An ankyrin repeat protein from Ancylostomatidae, the hookworm family, sets a mixed chemical problem: the site lies mostly on loops, where greasy side chains sit among acids and amides. A binder has to cover the oily patches without stranding polar groups away from water. Here the binder is a nanobody, numbered sequentially along its chain. All structures and binding outcomes below are computed, and none has been measured.

The target, possibly one domain of the protein: MRGERSASKTSDEPPTEHQCSDALIAARLGHPNCLLRMSAEQLLQKDSLGETAMHKAARAKDYALAKLLLEKAPILRELTSLCGETPAHIAVAVGDDRIVELLLSGKTKDTLKAALTRDVNGTSVLIASVAHGNNKIALWLLKRFGKELASLPNVCKMTALHVAAAQANLDYIKNAIKCDPKSVDTRDVFGCTPCAYAVQGGNIYALRYLVEKAHAEISSVSCRADDGSTSSYHL

The starting binder, and first running best: QVQLQESGGGLVQAGGSLRLSCAVSGIIFRRYAVYWYRQAPGKQRELVAIITSLGGKKYADSAKGRFTISRDNTKNTVYLQMDNLKPEDTAVYYCNANLLGLSYWGQGTQVTVSS

Structure prediction before any mutation:
């Protein structure tokens, strides 16, 4: 007989309280009281994709849960999945402005680190937001983090400006050029500039802006492949 | 239209090997990262391996040392060589092509490892 301890004691919890087995389950079910009882270390648990409860909250667009998680374990802002994605990558992909601002609006080194994190393919939150067509998020990020974020390339040396040119996204192009005028002639690993992508997409207004207002070099409408593969210039 | 077609699955005895293929069309393949995922019945989908557009490779812990991802940009195909297979590797295996956060999925191929 173990005296009372045991109870293990079993009976060491109130009869009406729910106890989730881990942070990922509590986040999936939306059980903030279970999360409140967990230590910060328990909140760092990752699933088979390497995702934390914060990644799940971002995917579900659950602002209240994201806020709770961030208050209990601020490091969650910068933890990455096996694919290298932060929760902010998920938030920009689903287009949730409130969670993007929650994760990235502070003025700390941790916020900057999270904003500058690139996934395993080098994709930044800015590149992802432009690629997903989430233009309000993209312009907010550009205004807040400037050319330090805007200049981050993926592994193929593509920037968000290359993507915007391919998409005829003139609002992003104008703001990106204001932020960093020299980005206009940046070449990716295929030798393609933003102008080359505008030409490939038939994006006449984007092309005119890049050449006439952003002063793109005349040679920038063509791609130069280092390996000689000029055929890769066409979409 | 973008299409990803997995093949190479099947039944194999424990300790055996399989080579999965993912043939890709409708995109400029060499610009995409390709991911292999798997999902066993009643379980969450899990990442197995990643190959980036420039050939960088990453593996989940369950796959390290046994599985090898590779790509052939001339055939627009990614491979997953799976050696020393175990019954717990039984799952539907999916490829996923990703560029700039946008992704495309294949239909999956069944791998069954018998004891």
């Amino acid at each position: 007989m173990r005296g009372e301890r045991s109870a293990s004691k079993t009976s060491d919890e109130p009869p009406t309280e729910h106890q989730c087995s881990d942070a990922l389950i509590a986040a999936r079910l939306g059980h903030p009281n279970c999360l409140l009882r967990m230590s910060a270390e328990q909140l760092l648990q990752k699933d088979s994709l390497g995702e934390t409860a914060m990644h799940k909250a971002a995917r579900a667009k659950d602002y209240a849960l994201a806020k709770l998680l961030l208050e209990k374990a601020p490091i969650l802002r910068e933890l990455t999945s096996l694919c290298g994605e932060t929760p902010a990558h998920i938030a920009v992909a689903v287009g949730d402005d409130r969670i993007v601002e929650l994760l990235l609006s502070g003025k700390t080194k941790d916020t900057l680190k999270a904003a500058l994190t690139r996934d395993v393919n080098g994709t930044s939150v800015l590149i992802a937001s432009v690629a997903h067509g989430n233009n309000k998020i993209a312009l907010w990020l550009l205004k807040r983090f400037g050319k330090e974020l805007a200049s981050l390339p993926n592994v193929c040396k593509m920037t968000a400006l290359h993507v915007a040119a391919a998409q005829a996204n003139l609002d992003y192009i104008k703001n990106a050029i204001k932020c960093d005028p020299k980005s206009v002639d940046t070449r990716d690993v295929f030798g393609c500039t933003p102008c080359a992508y505008a030409v490939q997409g038939g994006n006449i207004y984007a092309l005119r802006y890049l050449v006439e207002k952003a002063h793109a070099e005349i040679s920038s409408v063509s791609c130069r492949a280092d390996d000689g593969s000029t055929s890769s210039y066409h979409l | 239209q973008v299409q990803l077609q997995e093949s190479g699955g099947g039944l194999v005895q424990a300790g055996g090997s399989l080579r999965l293929s993912c043939a890709v069309s409708g995109i400029i393949f060499r610009r995409y990262a390709v991911y292999w995922y798997r999902q066993a019945p009643g379980k969450q989908r899990e990442l197995v391996a990643i190959i980036t557009s420039l050939g960088g490779k990453k593996y989940a812990d369950s796959a390290k040392g046994r599985f090898t991802i590779s790509r052939d940009n001339t055939k627009n195909t990614v491979y997953l060589q799976m050696d020393n297979l175990k019954p717990e590797d039984t799952a539907v295996y999916y490829c996923n092509a990703n560029l700039l956060g946008l992704s495309y999925w294949g239909q999956g191929t069944q791998v069954t490892v018998s004891s």

Is it true that changing alanine 33 to serine in CDR1 and serine 53 to isoleucine in CDR2 would leave binding unaffected? No, predicted binding drops. The original residues only graze the target, Ala33 at Asn121 and Ser53 at Val155 and Cys156. The mutant has no reliable pose, so contacts cannot explain the loss.

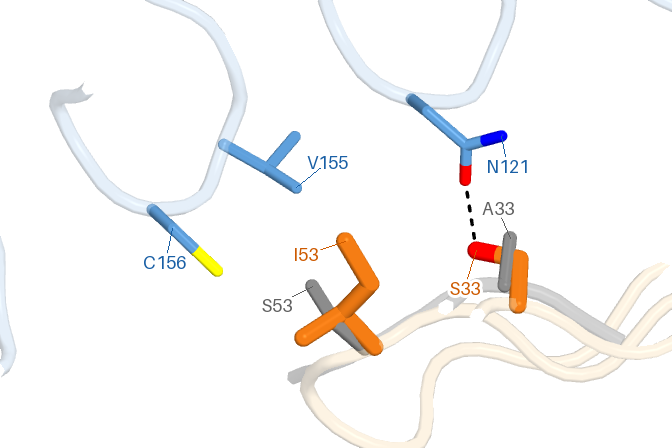
Serine 53 to isoleucine and alanine 33 to serine near the target's Asn121, Val155 and Cys156, with old side chains gray, new ones orange and target residues blue. Here and below, any dashes link polar atoms that lie close in one sampled model; the text follows the consensus of the predictions, so the two can differ.

Would alanine 33 to valine, with isoleucine 50 to valine in CDR2, tighten or loosen the grip? Loosen it, the model predicts. Ile50 originally rests against the target's Cys83 and Val120. Shortening it may leave a gap, and Val33 may crowd the target's Asn121, but the pose is too uncertain to tell.

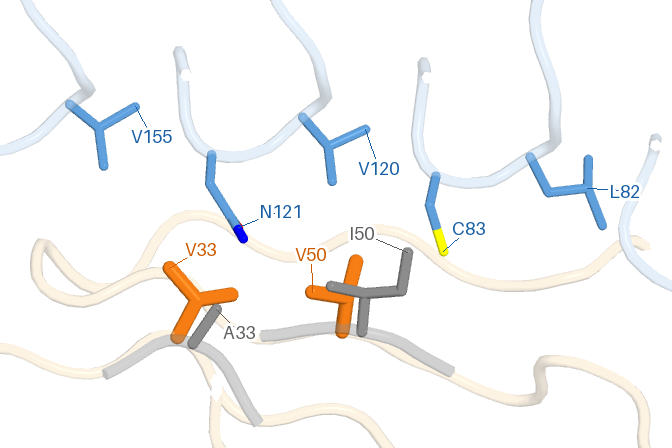
Isoleucine 50 to valine and alanine 33 to valine near the target's Cys83, Val120 and Asn121.

Does a mutant with lysine 57 to threonine in CDR2 and serine 103 to lysine in CDR3 retain, exceed or fall short of the running best's binding? It far exceeds it in the prediction, and becomes the running best. Neither original residue holds a steady contact, nor does Thr57, but Lys103 forms a salt bridge with the target's Glu85. The binder's Arg31, Tyr35 and Ser53 also gain contacts. The charge pair is a plausible cause, though neither substitution is tried alone.

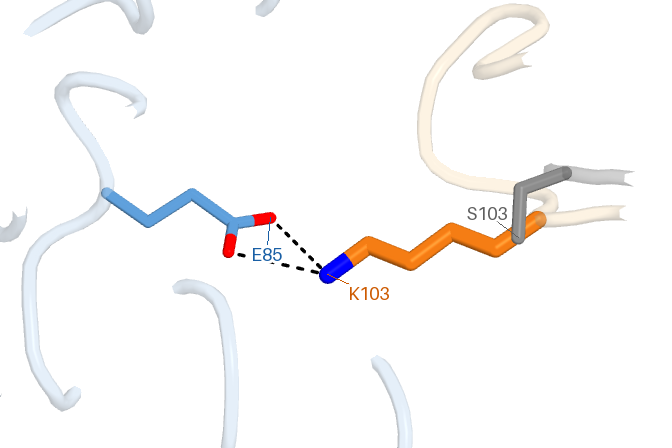
Serine 103 to lysine beside the target's Glu85.

Would binding be unaffected by tyrosine 35 to aspartate in CDR1 with serine 53 to threonine? No, computed binding drops sharply. Tyr35 covers the target's Cys83 and Val120, whereas Asp35 merely brushes Cys83. Thr53 leans on the target's Cys156 and lacks serine's hydrogen bonds to Asn121. A small acid probably suits that greasy patch poorly, but either substitution could contribute.

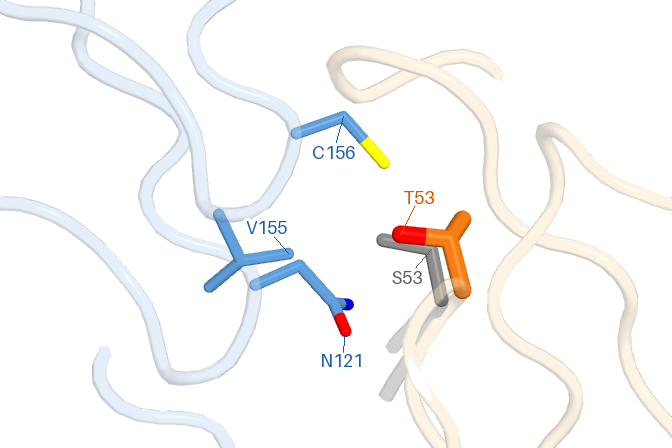
Serine 53 to threonine near the target's Asn121, Val155 and Cys156.

Would tyrosine 32 to valine in CDR1, again with serine 53 to threonine, tighten or loosen the grip? Tighten it, by prediction, and both substitutions carry forward. Tyr32 only skims the target's Asn121, and Val32 makes no lasting contact. This time Thr53 keeps the hydrogen bonds to Asn121 while touching Cys156, which points to Asp35 as the likelier problem in the previous mutant. The binder's Arg31 and Tyr35 lose some packing, so contacts hardly account for the gain.

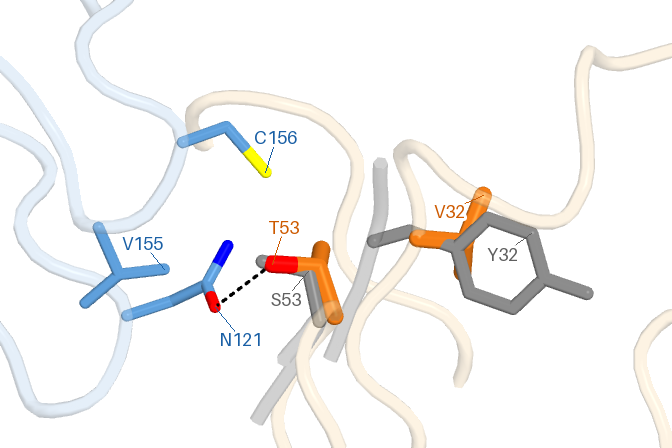
Serine 53 to threonine and tyrosine 32 to valine near the target's Asn121, Val155 and Cys156.

Does reverting threonine 53 to serine retain, exceed or fall short of the running best's binding? The mutant is predicted to exceed it, and takes its place. Ser53 gives up the target's Cys156 but keeps the hydrogen bonds to Asn121. The binder's Ile28 gains Tyr233, and its Arg31 regains Met158 and Phe190, perhaps because dropping a methyl group lets the loops settle. With serine restored, Val32 stands as a predicted gain in its own right.

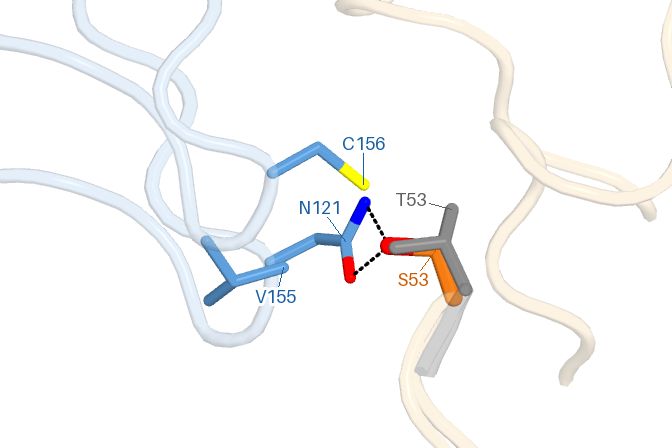
Threonine 53 to serine near the target's Asn121, Val155 and Cys156.

Is it true that asparagine 98 to leucine in CDR3 would leave binding unaffected? No, modelled binding falls steeply. Asn98 lightly touches the target's Glu85 and Asp119, and Leu98 brushes only Asp119. The binder's Lys103 now lies near the target's like-charged Arg59, and its Arg31 loses Phe190. An amide likely suits these acidic neighbours better than a hydrocarbon that cannot hydrogen-bond.

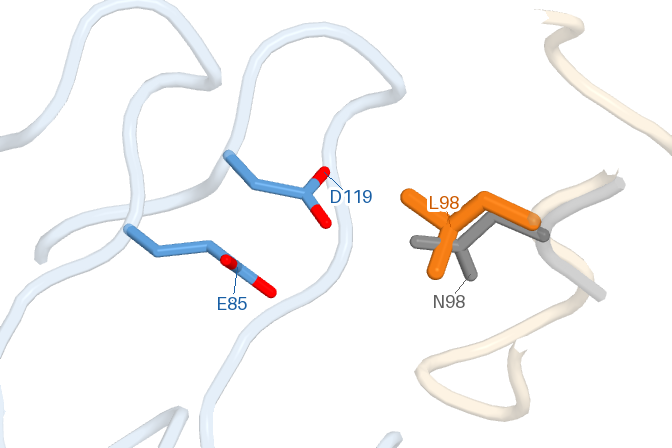
Asparagine 98 to leucine near the target's Glu85 and Asp119.

Would isoleucine 50 to glutamate tighten or loosen the grip? It is expected to loosen it greatly. Ile50 sits on the target's Cys83 and Val120, while the mutant finds no dependable pose. Burying a carboxylate against nonpolar side chains would be costly, a likely reason for the loss.

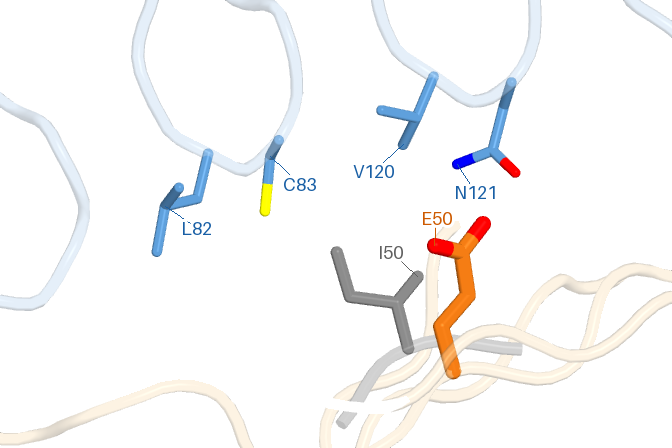
Isoleucine 50 to glutamate near the target's Leu82, Cys83 and Val120.

Does a mutant with glycine 26 to tyrosine and arginine 31 to tryptophan, both in CDR1, retain, exceed or fall short of the running best's binding? It roughly retains it in the model and is not adopted. Position 26 makes no steady contact either way. Arg31 lies against the target's Met158, Phe190 and Tyr197, with a salt bridge to Asp188 and a hydrogen bond to Tyr197. Trp31 loses the polar links and Phe190 but adds Tyr233, so aromatic packing may compensate.

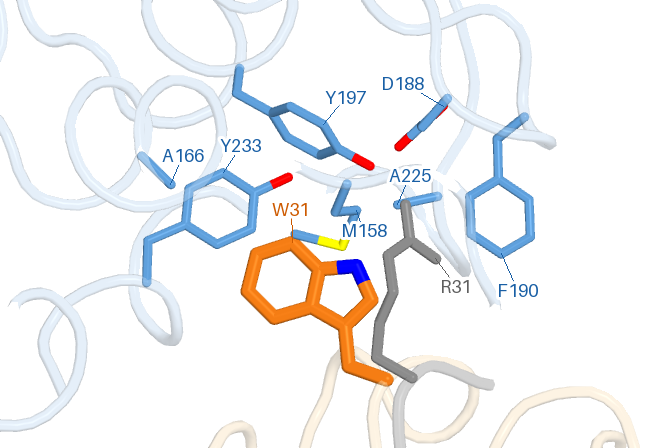
Arginine 31 to tryptophan among the target's Met158, Asp188, Phe190, Tyr197 and Tyr233.

Would leucine 102 to isoleucine in CDR3 leave binding unaffected? Yes, predicted binding is essentially unchanged, and leucine stays. Both isomers rest on the target's Ala131 and His132, although the binder's Leu100 loses Leu235. This spot seems indifferent to where the side chain branches.

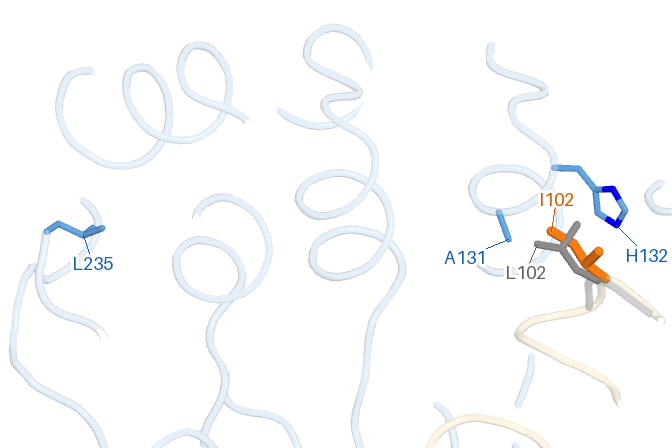
Leucine 102 to isoleucine near the target's Ala131, His132 and Leu235.

Would isoleucine 27 to leucine in CDR1, with alanine 33 to isoleucine, tighten or loosen the grip? Loosen it considerably, the computation suggests. Position 27 has no stable partner in either form. Ala33 fits against the target's Asn121, and Ile33 also reaches Val120. However, the binder's Ile28 shifts from Tyr233 to Asp226, and its Leu100 loses Met158 and Leu235. The added bulk may wedge other contacts apart.

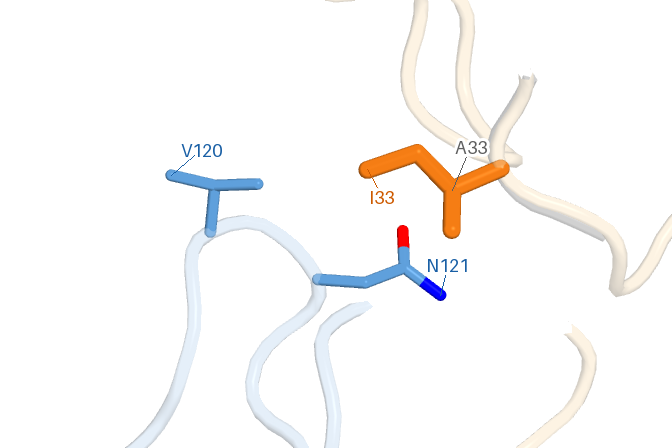
Alanine 33 to isoleucine beside the target's Val120 and Asn121.

Does a mutant with isoleucine 50 to methionine, plus leucine 99 to tryptophan in CDR3, retain, exceed or fall short of the running best's binding? Its predicted binding falls far short. Met50 keeps the target's Val120 but loses Cys83. Leu99 only grazes the target's Leu235, while Trp99 presses on Met158, which the binder's Arg31 and Leu100 both lose. The large ring may displace useful neighbours, though its effect cannot be separated from methionine's.

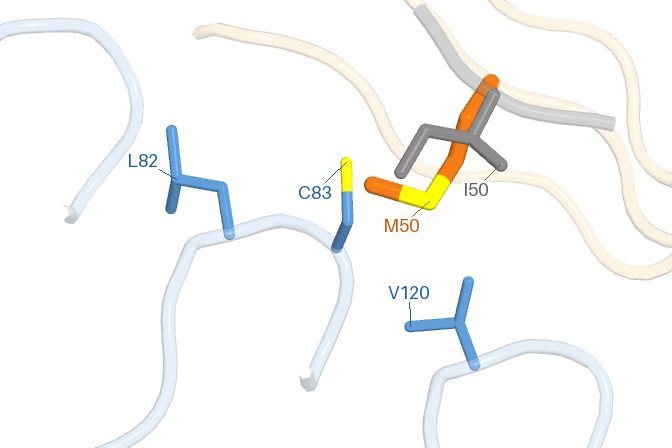
Isoleucine 50 to methionine near the target's Leu82, Cys83 and Val120.

Is it true that serine 53 to asparagine would leave binding unaffected? No, binding is expected to drop heavily. Asn53 touches the target's Cys156 and loses serine's hydrogen bonds to Asn121, including the backbone one. The binder's Tyr35 bonds to Asn121 instead, but Ile28, Arg31 and Ala33 all lose packing. Polarity alone seems insufficient here, where a small hydroxyl side chain apparently fits better.

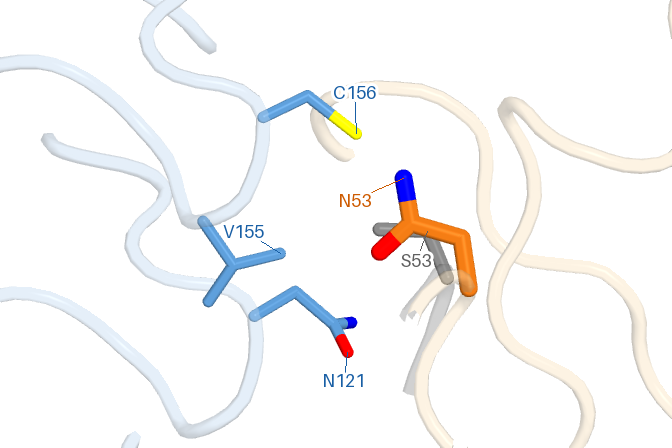
Serine 53 to asparagine near the target's Asn121, Val155 and Cys156.

Would glycine 26 to threonine tighten or loosen the grip? Likely neither, according to the model, so glycine remains. Neither residue engages the target steadily, though the binder's Ile27 picks up the target's Ser232. Position 26 appears peripheral.

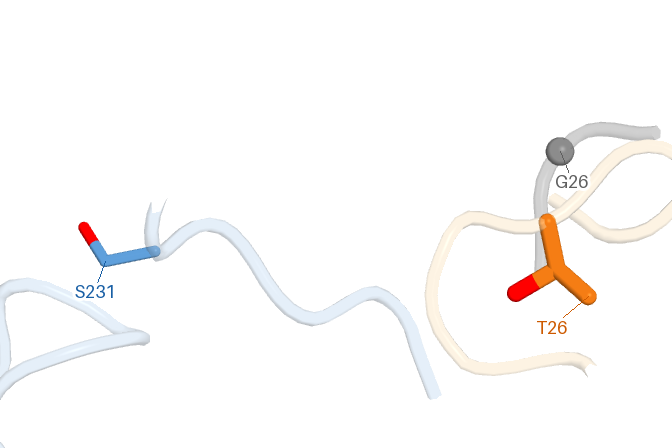
Glycine 26 to threonine near the target's Ser231.

Does a mutant with isoleucine 28 to phenylalanine in CDR1 and alanine 33 to aspartate retain, exceed or fall short of the running best's binding? It falls well short in the prediction. Phe28 meets the target's Gln200 instead of Tyr233, and Asp33 sits against Asn121 as alanine does. Losing a hydrophobic partner or confining a charge could each be responsible.

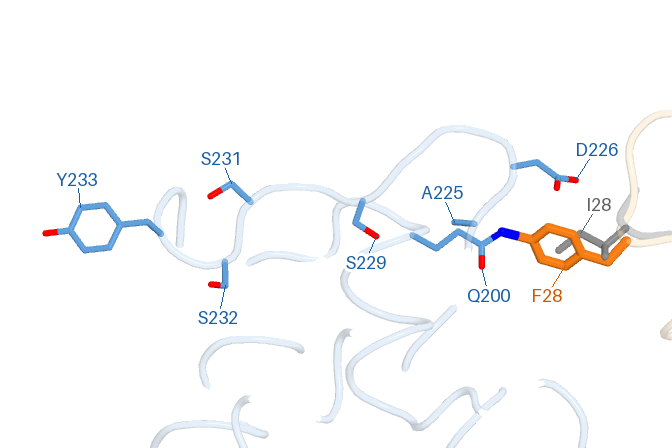
Isoleucine 28 to phenylalanine near the target's Gln200, Asp226 and Tyr233.

Would binding be unaffected by leucine 54 to valine in CDR2 with leucine 102 to isoleucine? Yes, computed binding barely moves, and neither is kept. Val54 holds the target's Val155 but no longer reaches Cys156, so that contact seems dispensable. Ile102 again matches leucine on the target's Ala131 and His132.

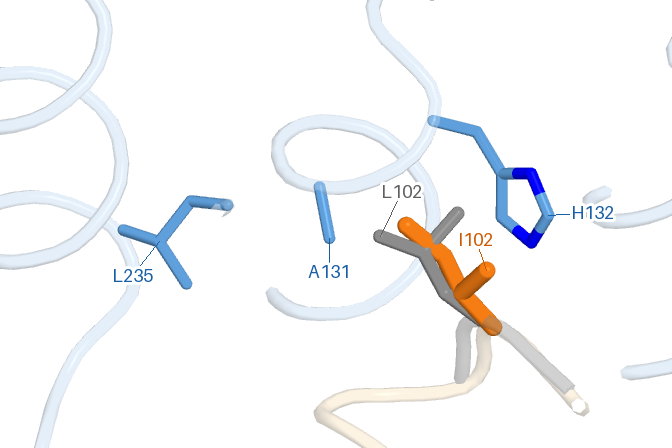
Leucine 102 to isoleucine near the target's Ala131, His132 and Leu235.

The best design overall carries tyrosine 32 to valine, lysine 57 to threonine and serine 103 to lysine. It has a confidently modelled interface and is predicted to bind far better than the start.

Its sequence: QVQLQESGGGLVQAGGSLRLSCAVSGIIFRRVAVYWYRQAPGKQRELVAIITSLGGTKYADSAKGRFTISRDNTKNTVYLQMDNLKPEDTAVYYCNANLLGLKYWGQGTQVTVSS

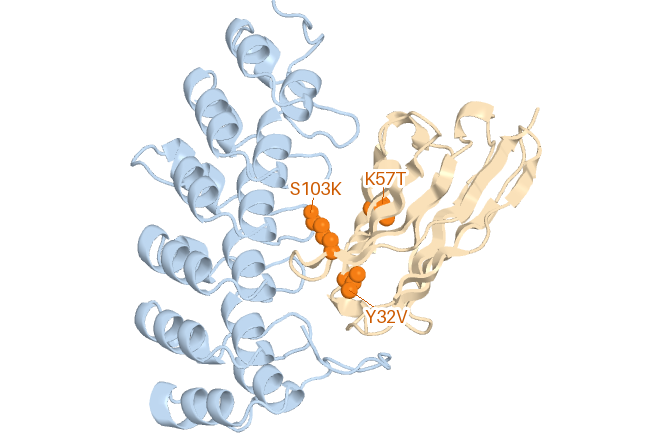
The final complex, with the target pale blue, the binder pale orange and side chains differing from the start as orange spheres.

The predictions favor a binder that covers the target's Cys83 and Val120 with Ile50 and Tyr35, hydrogen-bonds to Asn121 through a small Ser53, and offers Lys103 to Glu85. They favor polar Asn98 near the target's acids and Val32 over tyrosine. The binder's Arg31, or apparently tryptophan, covers the target's Met158 and Tyr197, while Ile28 meets Tyr233. In CDR3, Leu100 lies on the target's Ile127 and Val163, and either leucine or isoleucine at 102 suits Ala131 and His132. Binder positions 26 and 54 look tolerant.

The predictions disfavor glutamate at binder position 50, leucine at 98 and asparagine at 53. On evidence from paired substitutions only, they also argue against aspartate at 35, phenylalanine at 28, tryptophan at 99, valine or methionine at 50, and anything larger than alanine at 33.